# Refining a minibinder against L-dopachrome isomerase

The target was L-dopachrome isomerase from the scale insect *Parthenolecanium corni*.

Target sequence: MPRFQLQTNVSESKITPEFLKSTVQVVADMLGRSKEQVSVHVQGDQKICIGDTDGLSGIATLKSFGPHSDKDNKKYSIAICGHLNKTLGIPPNRVKIHFMAVTPSEIGTNNTTLHYILGGKD

Starting minibinder, 74 residues: SSKYPAKVVFDPAAGFTEEQKRIFRRRARIAAEVLEMDIVIRLTKEKLSVYELVNGKEIYLFSIPMDKIDPNRP

The two are predicted to dock like this:
Amino acid sequence: MPRFQLQTNVSESKITPEFLKSTVQVVADMLGRSKEQVSVHVQGDQKICIGDTDGLSGIATLKSFGPHSDKDNKKYSIAICGHLNKTLGIPPNRVKIHFMAVTPSEIGTNNTTLHYILGGKD
Amino acid sequence: SSKYPAKVVFDPAAGFTEEQKRIFRRRARIAAEVLEMDIVIRLTKEKLSVYELVNGKEIYLFSIPMDKIDPNRP
Repeated sequence: MPRFQLQTNVSESKITPEFLKSTVQVVADMLGRSKEQVSVHVQGDQKICIGDTDGLSGIATLKSFGPHSDKDNKKYSIAICGHLNKTLGIPPNRVKIHFMAVTPSEIGTNNTTLHYILGGKD
Repeated sequence: SSKYPAKVVFDPAAGFTEEQKRIFRRRARIAAEVLEMDIVIRLTKEKLSVYELVNGKEIYLFSIPMDKIDPNRP
């Protein structure tokens, strides 16, 4: 289920199949999850300004089962920032990550939630 | 038949009835399909815990306190 989404002003030509596969592996490893359950979606060539600057940047969201501590999210931030710097050249201070911890109540299907499916009270 | 197997482990000390066990096994099968994962669910007096099963290893996902669970709803 983990989902990593990235928007960046890095050229689309650098968003290769190899980059995508390596990103799947980084996300899987840092979360201790199987790579088969990780999805990655990346948009390059985006127009991004952070304050009044337009240098290489990345705006990301990581959705995964939680809860996660501050220590966990710091570990993930280090892993993601390091990977994006090494592979795309994005400086760590221009990577912005929104961590979204998901619970069973936040998974909806079939007019209900996973919480209810597991026997959760209303 | 199940594309995503779901195993349920009941703590004997929790005292679940055979009907409750049948209900939780049904819930587990549906949950595995929703999650698109092979899962193990472990039930104690205190909580229902869900793990992904990957190559024989259990990877913790989340828990729900038993006081928030209705063990009798069909």

The site on the target included a polar patch around R33, S34 and Q37, a nonpolar surface formed by F65, P104 and the helix from L114 to L118, and a tail from G119 to K121. The binder faced it with its first helix, its third and fourth strands, and its last loop.

All structures and effects on binding were computed, not measured. Each step modified the current lead, the best design up to that point, and its substitutions were carried forward only if predicted binding improved.

## Step 1: I59E/R73K

With I59E/R73K, predicted affinity held about level, so the starting design remained the lead. Binder position 59, on the fourth strand, exchanged its contact with target R33 for one with Q37. In the last loop, binder R73 had hydrogen-bonded to the backbone of target Y116 and G120, whereas lysine found no lasting partner. Those bonds may have been dispensable, or their loss offset elsewhere.

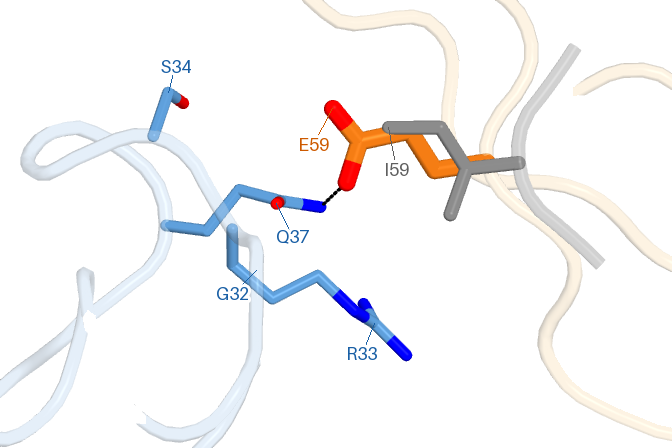
I59E, with the old side chain in gray, the new one in orange, and target G32, R33, S34 and Q37 in blue. Here and below, any dashes link polar atoms that lie close in one sampled model; the text counts only contacts that most of the models share.

## Step 2: I59V

Compared with the current lead, I59V produced tighter predicted binding and was kept. Isoleucine had rested against target R33, while the shorter valine only grazed G32 and R33. Elsewhere, binder E36 gained a backbone hydrogen bond to target Q37. Trimming the side chain may have let the binder settle better against the polar patch.

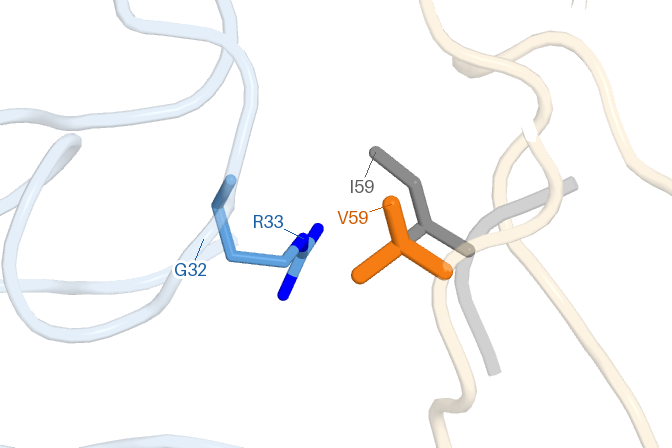
I59V beside target G32 and R33.

## Step 3: E36L

When E36L was introduced, modelled binding weakened. This binder loop position lost its backbone hydrogen bond to target Q37, although neighboring binder M37 reached target M1. A side chain can influence how its backbone lies, and leucine perhaps shifted the loop.

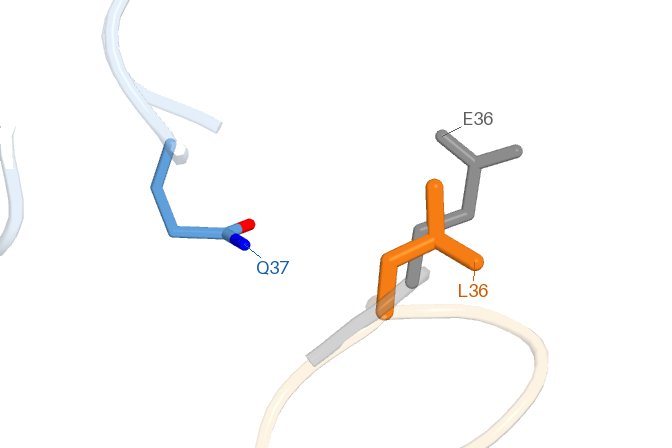
E36L near target Q37.

## Step 4: F62M/I64H

As a result of F62M/I64H, predicted affinity fell sharply. Both fourth-strand residues had touched target L118, and neither replacement did. Binder M62 reached target I107 and binder H64 hydrogen-bonded to target H115, but the binder's helix lost contacts with target F65 and L118. New hydrogen bonds, including backbone pairing with target G66, apparently could not repay the disturbed hydrophobic packing.

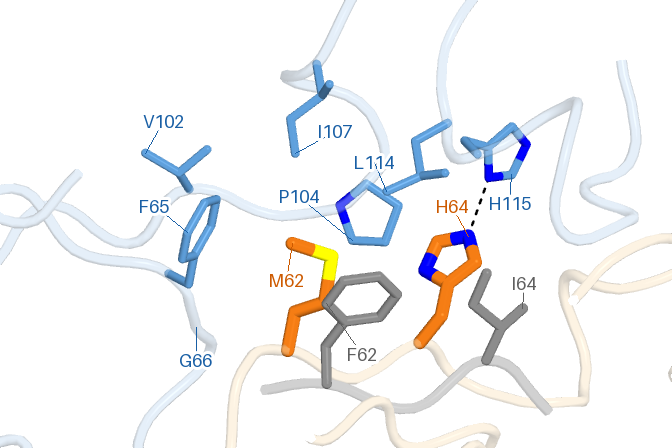
F62M/I64H among target F65, G66, P104, I107, L114 and H115.

## Step 5: F24L/L61F/I69V

Relative to the current lead, F24L/L61F/I69V gave far looser predicted binding. Previously, binder F24 in the helix had skimmed target L118, binder L61 on the fourth strand had lain against target R33 and F65, and binder I69 in the last loop had met target G119. The variant could not be placed reliably on the target, so its contacts offered no explanation.

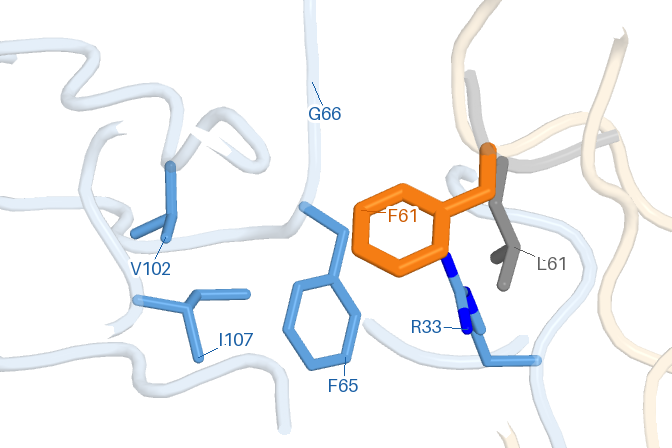
L61F with target R33, F65, G66, V102 and I107.

## Step 6: R27F/E52M

Introducing R27F/E52M greatly weakened computed binding. On the binder's helix, phenylalanine preserved the contacts of R27 with target L118 and G119. On the third strand, methionine touched target Q37 but gave up the salt bridge between binder E52 and target R33. Losing that charge pair was a plausible cause, though the substitutions were not tested separately.

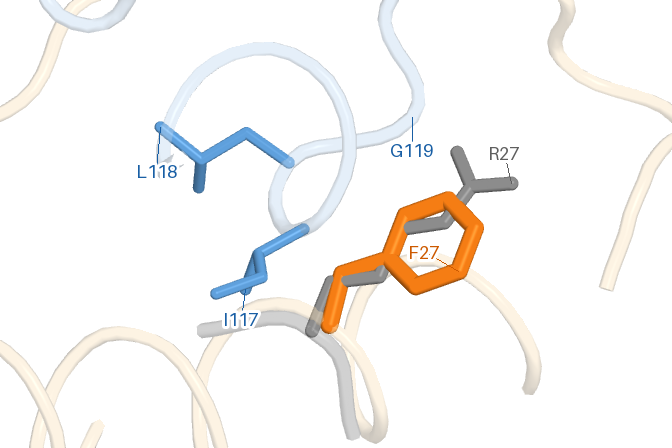
R27F beside target I117, L118 and G119.

## Step 7: D67Q

As a result of D67Q, predicted affinity decreased. This position in the binder's last loop retained its backbone hydrogen bond to target K121, while binder E36 and M37 both lost hold of target Q37. The local contacts did not explain the decline.

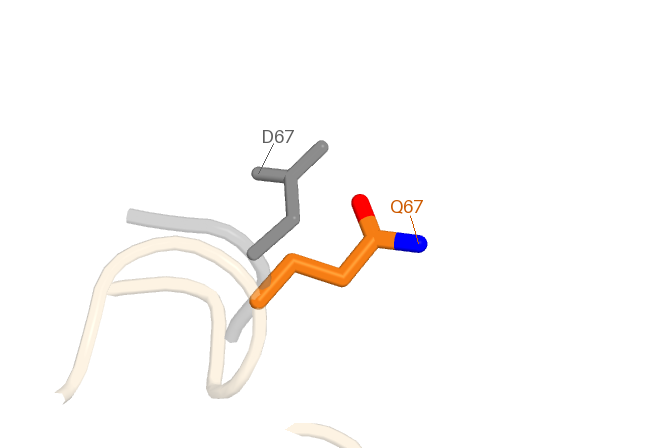
D67Q, with no target residue close enough to be drawn.

## Step 8: E52R/R73K

Against the current lead, E52R/R73K produced much looser modelled binding. Neither new side chain engaged the target consistently, so the salt bridge to target R33 and the hydrogen bonds to target Y116 and G120 disappeared. Because R73K had been tolerated in step 1, the likelier cause was E52R, which replaced an arginine's acidic partner with another positive charge.

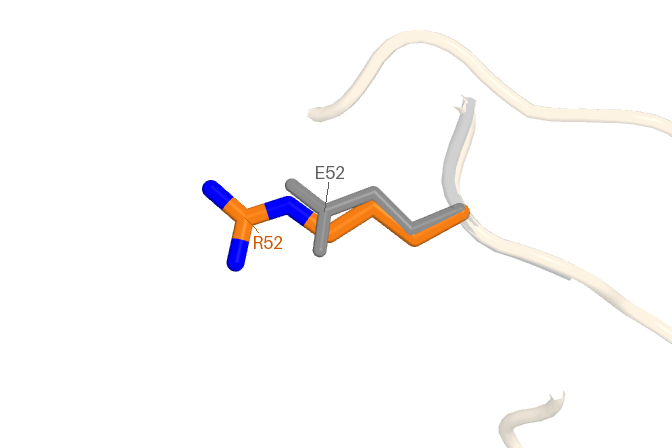
E52R, with the old binder overlaid on the new pose and no target residue near enough to show.

## Step 9: R27I/M37E

Once R27I/M37E was introduced, predicted binding weakened. In the loop after the helix, binder E37 stayed against target Q37 and added a salt bridge to target R33. Binder I27 still touched target L118 but no longer reached G119, and binder D67 lost its bond to target K121. Reduced contact with the tail may have outweighed the extra charge pair.

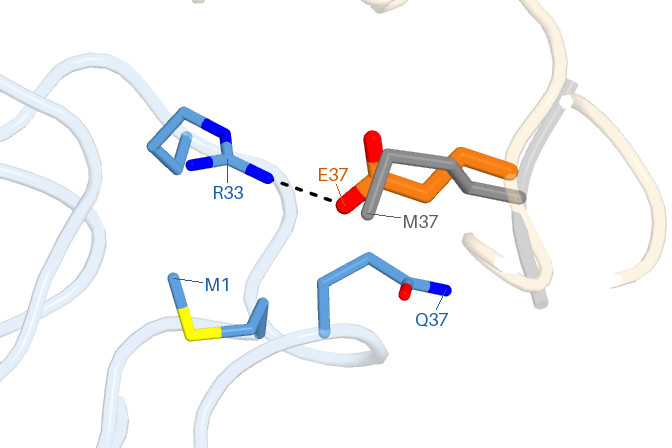
M37E with target M1, R33 and Q37.

## Step 10: I41A/L61F

With I41A/L61F, computed affinity dropped steeply. Binder I41, on the second strand, had only brushed target L118, and alanine made no persistent contact. Binder F61 met target R33 and F65, as leucine had. These small differences left the loss unexplained, although alanine might have hollowed the binder's core, or the aromatic ring might have fitted poorly.

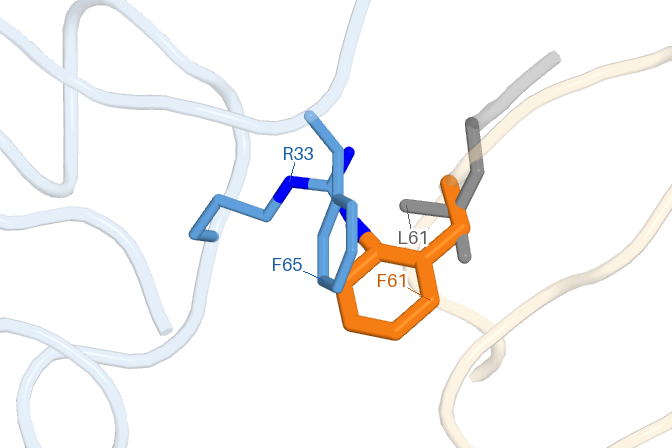
L61F beside target R33 and F65.

## Step 11: F24M/R27K

Compared with the current lead, F24M/R27K produced roughly equivalent predicted binding and was not kept. Binder position 24 remained at the fringe of target L118, while binder K27 retained target G119 but lost L118. Lysine shares arginine's positive charge and flexibility, which may have made it an adequate stand-in on this helix.

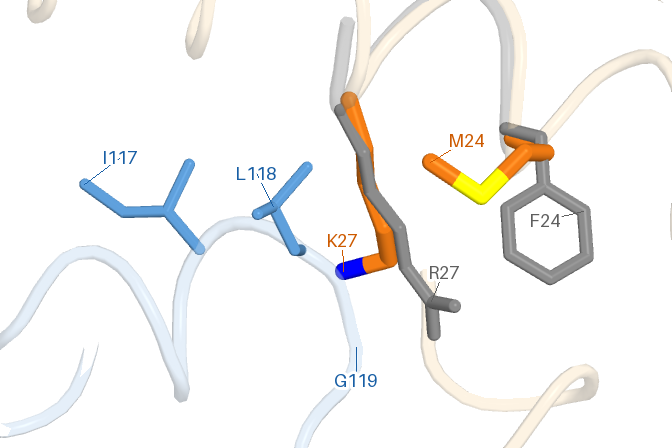
F24M/R27K near target I117, L118 and G119.

## Step 12: R27L/E52K/I64L

When R27L/E52K/I64L entered the binder, expected binding became far weaker. In the lead, these positions had contacted the target's tail, R33 and nonpolar surface, respectively. No trustworthy arrangement emerged for the variant. Charge reversal at binder position 52 echoed step 8, but its share of the loss could not be separated.

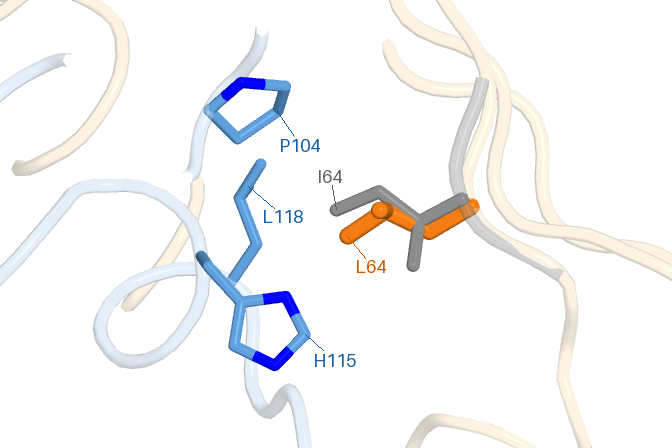
I64L with target P104, H115 and L118.

## Step 13: E19R/K47A/I64R

As a result of E19R/K47A/I64R, predicted affinity declined. Binder positions 19, in the helix, and 47, on the third strand, had no stable target contact before or after. Binder R64 kept target P104 but lost L118, which binder A31 also ceased to touch. A charged group probably suited this nonpolar surface less well than isoleucine, though the other substitutions could have contributed.

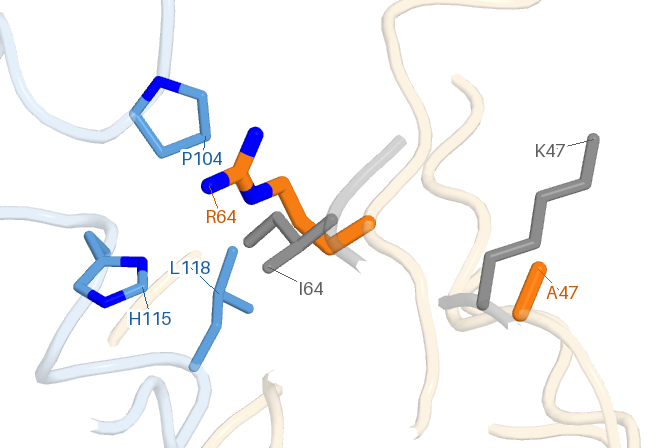
K47A/I64R, shown with target P104, H115 and L118.

## Step 14: D38P/K47G/D67S

Set against the current lead, D38P/K47G/D67S produced tighter predicted binding, and all three joined I59V. Binder positions 38 and 47 stayed off the interface, and binder S67 preserved the backbone hydrogen bond to target K121. Binder I64 gained contact with target H115, while binder I69 left target G119. The benefit may have been indirect, perhaps through proline restricting its loop, but no substitution could be credited alone.

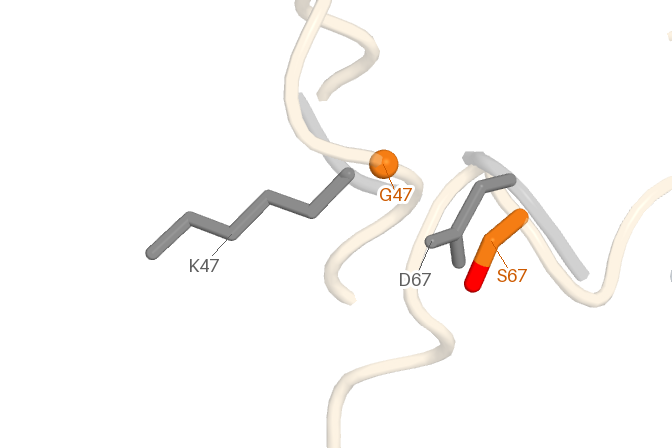
K47G/D67S, with no target residue within drawing range.

## Step 15: L61R

Introducing L61R severely weakened modelled binding. Leucine had nestled against target R33 and F65. Arginine kept the latter contact but brought its positive charge close to target R33, and binder V54 lost target S34. This substitution was tested alone, and repulsion between the arginines was the most natural reading.

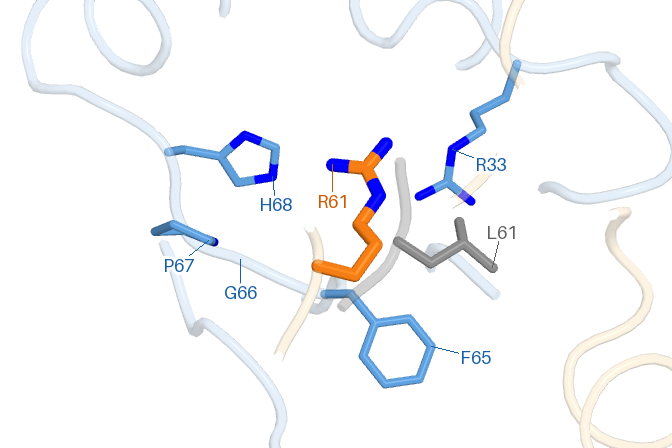
L61R among target R33, F65, G66, P67 and H68.

## Step 16: M37V/F62Y/K68V

Following M37V/F62Y/K68V, predicted affinity decreased greatly. Binder Y62 hydrogen-bonded to target H115 and touched T103 and P104, but gave up phenylalanine's contacts with target F65, L114 and L118. Binder V37 scarcely reached target Q37, where methionine had rested, while binder V68 retained backbone pairing with target K121. As in step 4, trading nonpolar packing for a polar bond appeared costly, although F62Y was not isolated.

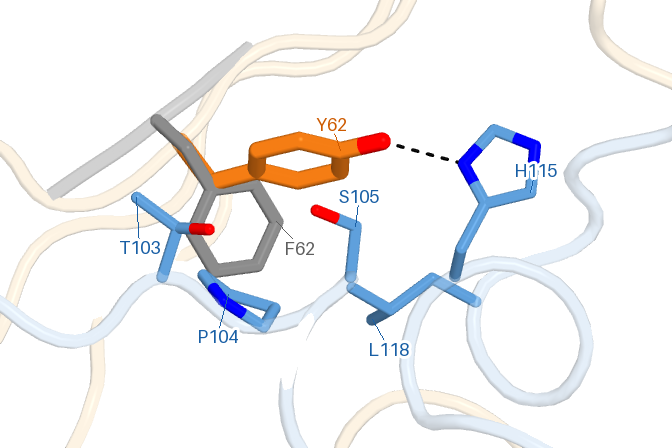
F62Y with target T103, P104, S105, H115 and L118, the old binder overlaid on the new pose.

## Step 17: A6P/N55G

Compared with the current lead, A6P/N55G gave tighter computed binding and was carried forward. Neither binder loop position contacted the target steadily before or after, but binder R27 gained contact with target I117. Proline restricts a backbone and glycine permits tight turns, so the pair may have favored the bound shape. The contacts alone did not establish this.

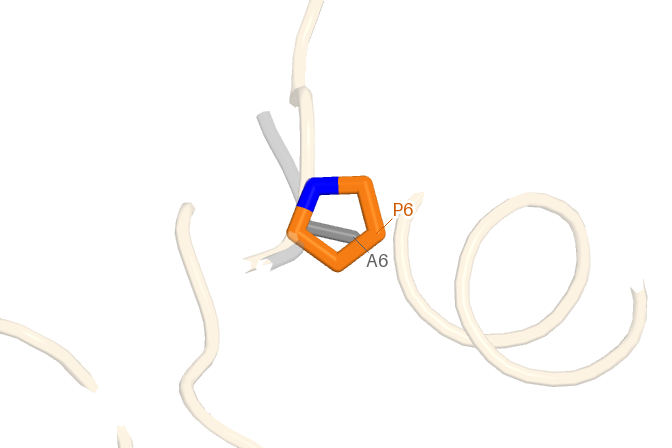
A6P, with no target residue near enough to appear.

## Step 18: L61W/K68Y

When L61W/K68Y was introduced, predicted binding weakened greatly. Binder Y68 kept the backbone pairing with target K121. Binder W61 left target R33, spread across F65, T103, P104, I107 and L114, and hydrogen-bonded to the backbone of target V102. Meanwhile, binder E36 and M37 lost target Q37, and binder E52 lost its hydrogen bond to target S34. The bulky ring may have gained its contacts at the polar patch's expense.

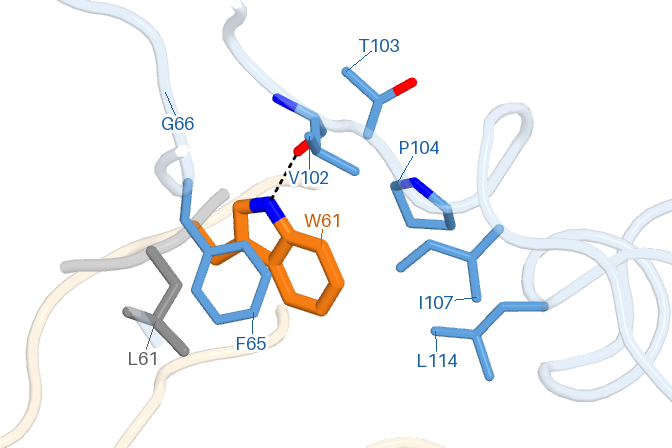
L61W among target F65, V102, T103, P104, I107 and L114.

## The resulting design

The best design came from step 17 and carried A6P/D38P/K47G/N55G/I59V/D67S. Its predicted binding was far better than that of the starting design, and its interface was modelled with confidence.

Final sequence: SSKYPPKVVFDPAAGFTEEQKRIFRRRARIAAEVLEMPIVIRLTKEGLSVYELVGGKEVYLFSIPMSKIDPNRP

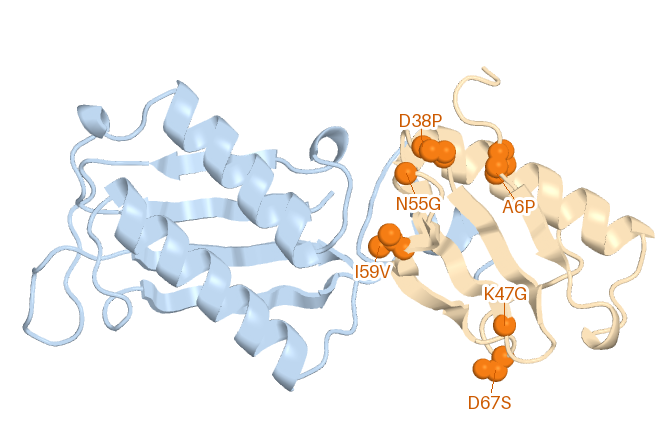
The final complex, with the target in pale blue, the binder in pale orange, and side chains that differ from the start as orange spheres.

## What this target wants from a binder

The predictions favored a hydrophobic center, with binder L61, F62 and I64 covering target F65, P104, L114 and L118, supported by binder I30, A31, V34 and L35 on the helix and L48 on the third strand. Leucine was preferred at binder position 61, where arginine alone was strongly disfavored and aromatic rings appeared only in much poorer variants. Every variant that altered binder F62 or I64 also lost ground, though always with other substitutions present.

At the polar patch, the models favored an acidic binder E52 paired with target R33, a small valine at binder position 59, and binder E36 and M37 against target Q37. The target's tail was held largely through backbone hydrogen bonds from binder positions 67, 68 and 70. Nearby, binder R27 and R73 each appeared to tolerate lysine.

The predictions argued against placing positive charge near target R33, or sacrificing established packing for extra bulk or hydrogen bonds. They favored keeping the central side chains while trimming the rim and using combinations that placed proline or glycine outside the interface.